Substitutions in a minibinder against an Arsenophonus putative tail fiber protein

The target was the putative tail fiber protein gp53-like C-terminal domain-containing protein from Arsenophonus sp. ENCA.

Target sequence: MLETVDCAKNALDKRTGGTVNGGVTLGQNLTISWGGRMATYHENGDITGPVWGGALSGWIIARANTSNVSRDGWWRCGETGIIMQWGYVGNTNVTHNFPLTFPHACFNVMASNADAQGDVVDNKRVA

Starting binder sequence: MKIEAVTLLRFKNKDQEISLIVFQDEDGNTFAQIFSDPDEAQEQFEKLKEDNKEMKGVKVFFFGI

All structures and binding effects described here were computed, and none was measured.

1. The first mutant changed the binder's T to H at position 7, F to Y at 45, G to R at 57 and I to Q at 65. It was a better predicted binder and became the parent. H7, in strand 1, settled against target T92, to which Y45, in the helix, added a hydrogen bond. In strand 4, R57 met target G90 and A114, while the terminal Q65 gave up contact with target I82 and hydrogen-bonded to the T80 backbone. The added polar bonds may have helped, but no substitution was tested alone.

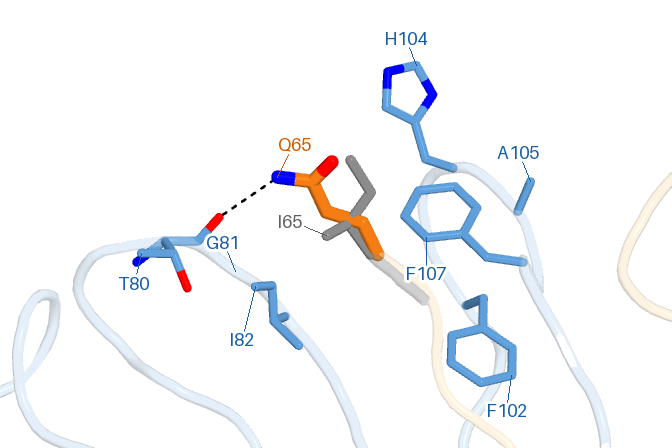
I to Q at position 65, with the old side chain gray, the new one orange and target residues, including T80, I82 and F107, blue. Dashes in these pictures mark polar contacts in a single prediction; the text follows the consensus of the predictions, so the two can differ.

2. Changing E to I at position 4, N to L at 13, G to M at 64 and Q to I at 65 was predicted to weaken binding greatly. I4 made no steady contact. L13 lost asparagine's hydrogen bond to the target F102 backbone, and neighboring K14 let go of target T101 and P103. M64 placed a side chain against target H104 and A105, whose backbone bonds to position 65 disappeared. Isoleucine had made those bonds in the starting design, so crowding by M64 was a plausible cause.

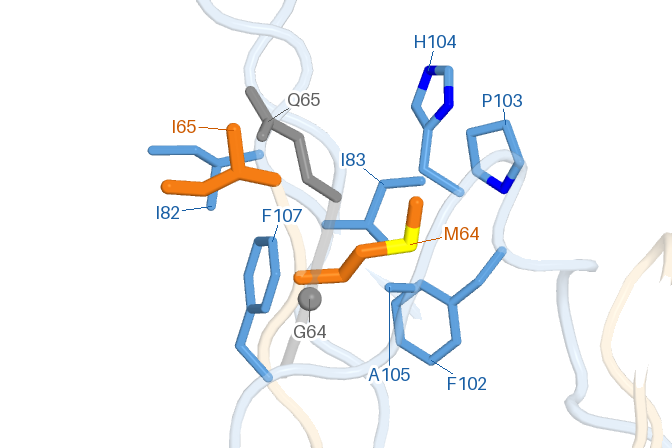
Q to I at position 65 and G to M at 64, near target I82, H104, A105 and F107.

3. With V to L at position 60 and Q to M at 65, the mutant was a poorer predicted binder. Both strand 4 residues kept their backbone pairing. The longer L60 side chain left target G87 and reached A111, while M65 touched target I82 but lost the bond to T80. Either extra bulk or the missing amide could have been responsible.

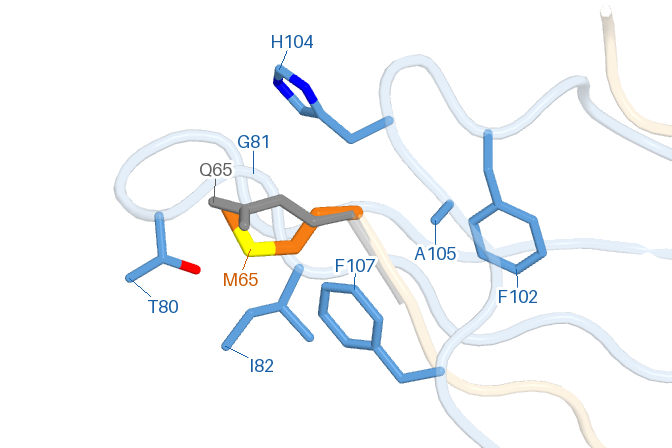
Q to M at position 65, among target T80, G81, I82 and F107.

4. This mutant combined F to W at position 11, E to I at 54, R to A at 57 and F to H at 62. The set was predicted to destabilize the complex. W11 stayed against target H96 and F98, but loop residue I54 lost target T92, and A57 retained only its backbone bond to target A114. H62, smaller and more polar than phenylalanine, no longer reached target C106 and V109, perhaps leaving that hydrophobic patch poorly filled.

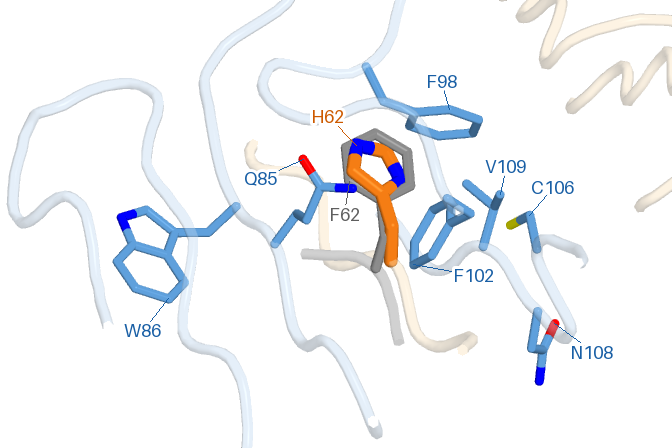
F to H at position 62, with target F98, F102, C106 and V109.

5. Substituting K to E at position 53 and K to R at 59 left predicted binding about the same, and the parent was retained. Loop position 53 had no steady target contact with either charge. R59 still lay against target Y88 and added a hydrogen bond to it, a gain possibly offset when binder E54 lost its bond to target T92.

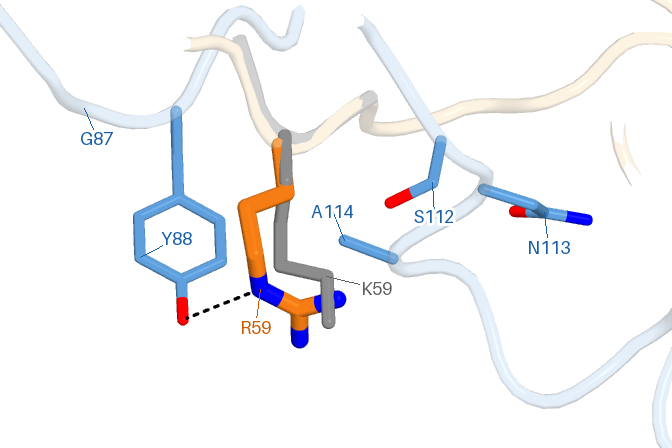
K to R at position 59, beside target Y88 and S112.

6. A to V at position 5 and R to Y at 10, both in strand 1, were predicted to impair binding severely. Position 5 did not engage the target before or after. Y10 kept its backbone pairing with target H96 and lay along N93, V94 and T95, but lost arginine's hydrogen bond to N93. Binder L8 also lost its packing there, suggesting that an aromatic ring suited this largely polar loop poorly.

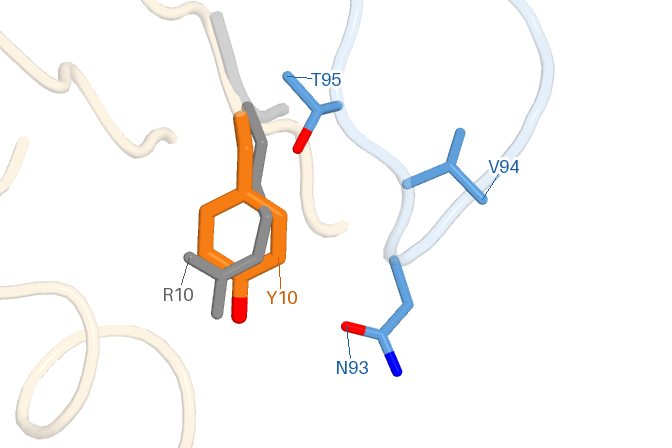
R to Y at position 10, alongside target N93, V94 and T95.

7. The next mutant carried F to M at position 11 and F to L at 61. Predicted to stabilize the complex, it became the parent, retaining the substitutions of mutant 1. M11 kept target H96 and F98 while releasing V89 and N97, and L61 covered target M84 and M110 as phenylalanine had. Binder R10, K12 and Y45 gained contacts with target N93, T95 and T92, respectively. The smaller hydrophobic side chains may have allowed a closer fit, though their effects could not be separated.

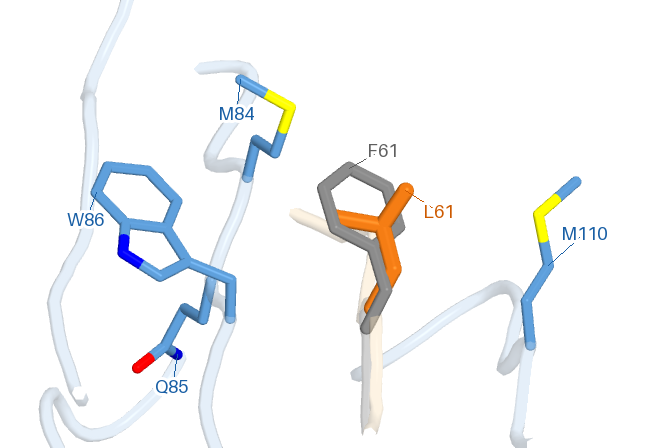
F to L at position 61, with target M84, W86 and M110.

8. Together, H to M at position 7, M to R at 11, R to F at 57 and K to T at 59 gave a far poorer predicted binder. M7 contacted target G90 in place of T92. R11 remained against target H96 and F98, probably an awkward setting for a charge. F57 lost the bond to target D115 and part of the hydrogen bonding to A114, and the short T59 no longer reached target Y88.

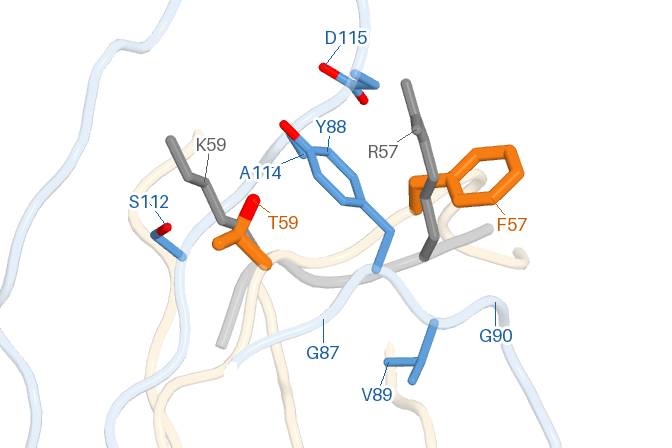
R to F at position 57 and K to T at 59, near target Y88, A114 and D115.

9. This mutant changed Q to M at position 16, T to Q at 30, M to Y at 55 and L to F at 61. It was predicted to weaken binding greatly. In strand 2, M16 lost all steady target contact, including glutamine's hydrogen bond to the C106 backbone. Y55 stayed on target N113, Q30 bonded to that residue's backbone, and F61 added target W86. The lost polar anchor may have outweighed these gains, although the restored ring at 61 could also have contributed.

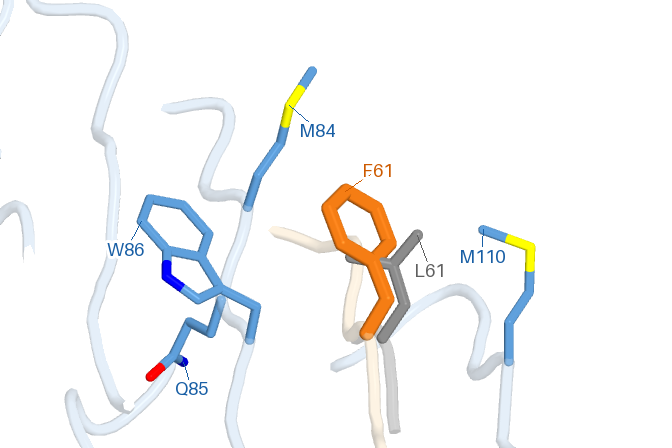
L to F at position 61, beside target M84, W86 and M110.

10. T to D at position 30 and L to M at 61 made little difference to predicted binding, and neither was carried forward. In strand 3, D30 kept target S112 and added a hydrogen bond to the N113 backbone. M61 shifted its side chain from target M84 and M110 to W86 with its backbone pairing intact, suggesting some latitude on this hydrophobic surface.

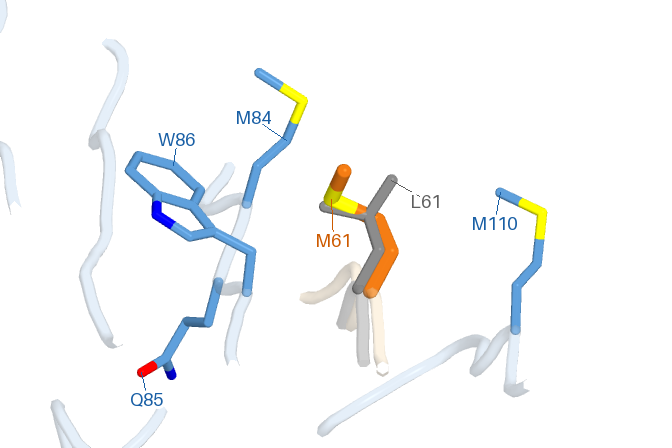
L to M at position 61, with target M84, W86 and M110.

11. Changing L to I at position 9 and Q to L at 24 was predicted to impair binding. I9 still touched target V89. L24, in strand 2, stayed against target N113 but could not hydrogen-bond to it, and binder K12 and Y45 lost packing on the target loop around N93. The missing amide or altered branching in strand 1 might explain the decline.

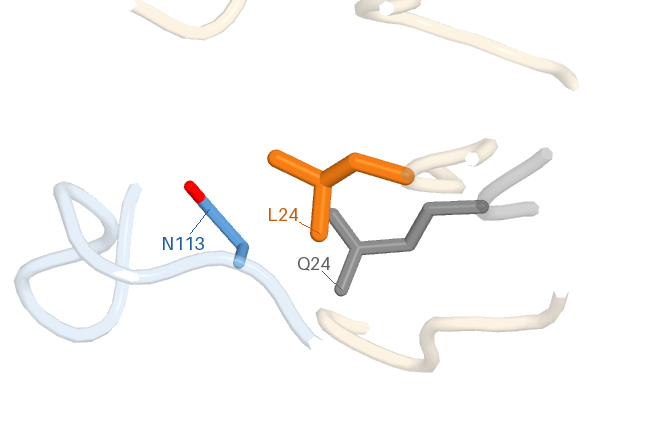
Q to L at position 24, next to target N113.

12. The combination of H to Q at position 7, K to V at 56, F to M at 63 and G to V at 64 was predicted to destabilize the complex severely. The mutant could not be placed reliably on the target, so its contacts were unknown. In the parent, loop residue K56 formed a salt bridge with target D119, which valine cannot do. F63 had rested on target M84, and G64 had paired with target I83, where a branched side chain may not have fitted.

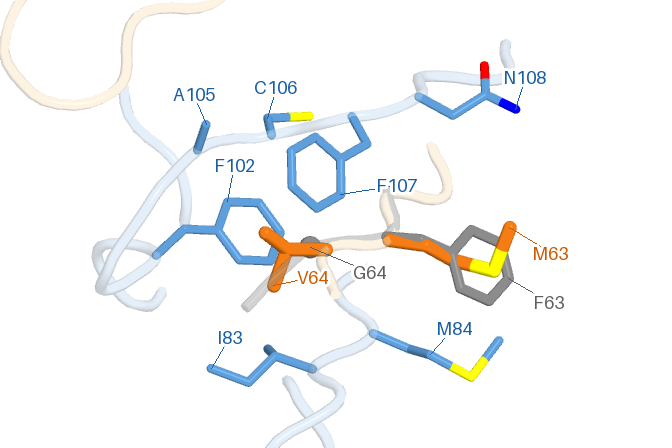
F to M at position 63 and G to V at 64, near target I83, M84 and F107.

13. With E to P at position 54 and L to M at 61, predicted binding was essentially unchanged, and the parent stayed. P54 only grazed target T92 and D115, whereas glutamate had rested against T92, so that contact appeared dispensable. M61 kept target M84 this time, and again seemed an acceptable alternative to leucine.

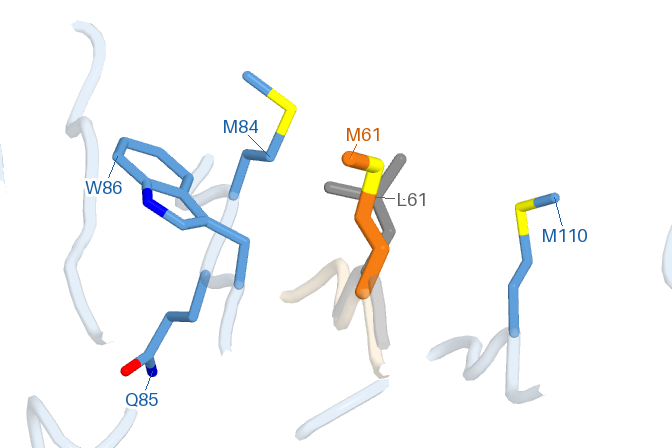
L to M at position 61, among target M84, W86 and M110.

14. The mutant with E to R at position 54, M to I at 55, V to I at 58 and F to E at 63 was a much poorer predicted binder. No trustworthy bound arrangement emerged. In the parent, M55 and V58 had touched target N113 and S112, and F63 had covered target M84. Putting a carboxylate beside that nonpolar side chain was one plausible cost.

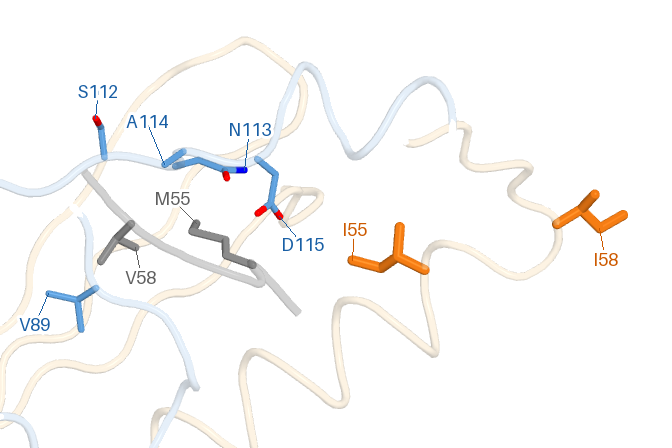
V to I at position 58 and M to I at 55, laid onto the parent's pose near target V89, S112 and N113.

15. M to E at position 11 and K to L at 59 were predicted to weaken binding sharply. The binder's placement was too uncertain to assign contacts. M11 had sat against target H96 and F98, where burying a charge would probably be costly, as mutant 8 also suggested. Leucine may additionally have been a poor replacement for lysine's long chain along target Y88.

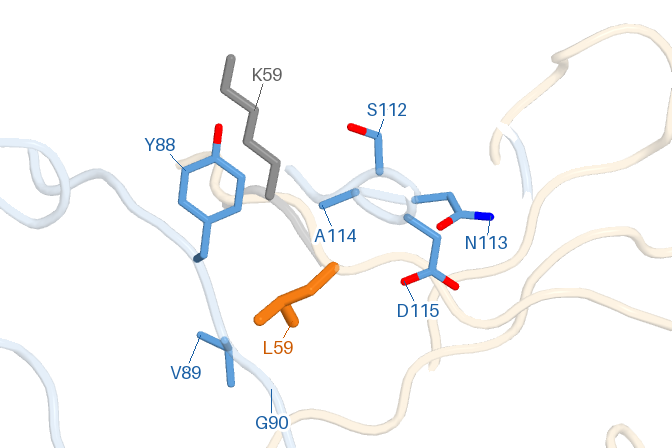
K to L at position 59, laid onto the parent's pose beside target Y88 and S112.

16. Substituting L to N at position 9 and I to L at 18 was predicted to impair binding greatly. L18 preserved the contact with target C106. N9 left target V89 and hydrogen-bonded to H96, while neighboring binder L8 lost its backbone bond to target T92. The new polar bond apparently did not repay the lost hydrophobic contact and the loosening beside it.

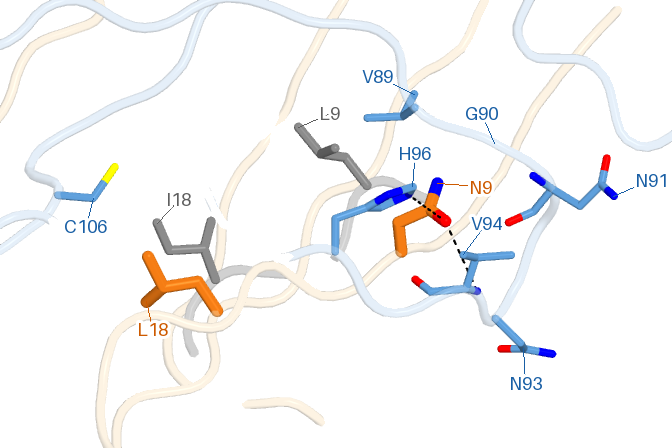
L to N at position 9 and I to L at 18, with target V89, H96 and C106.

The best design was mutant 7, a far better predicted binder than the start, with a confidently modelled interface. It carried T to H at position 7, F to M at 11, F to Y at 45, G to R at 57, F to L at 61 and I to Q at 65.

Final binder sequence: MKIEAVHLLRMKNKDQEISLIVFQDEDGNTFAQIFSDPDEAQEQYEKLKEDNKEMKRVKVLFFGQ

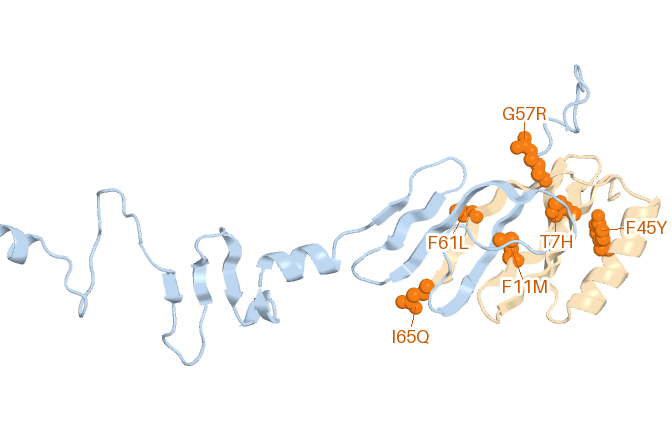
The whole final complex, with the target pale blue, the binder pale orange and side chains that differ from the start as orange spheres.

The predictions favored a binder held by backbone pairing, with positions 57 to 65 running between two target strands and strand 1 bonding to target N93 and H96. Because substitutions always came in groups, the side-chain preferences were inferences. Nonpolar residues were favored at binder position 9 against target V89, at 11 against F98, at 62 against F98, F102 and V109, and at 61 and 63 against M84. Methionine suited 11, leucine or methionine 61, and phenylalanine 62 and 63, with valine at 60 and glycine at 64.

Around this core, the predictions favored hydrogen bonds from binder R10, Q24 and Y45 to target N93, N113 and T92, and from binder N13, Q16 and Q65 to the target backbone. They also favored binder H7 against target T92, and long basic side chains at 56, 57 and 59, near target D119, A114 and Y88. Binder positions 30, 53 and 54 tolerated some change. Charge at 11 or 63, polarity at 9 or 62, bulk at 64 and hydrophobic replacements for the polar anchors all accompanied weaker predicted binding, making them the changes to avoid.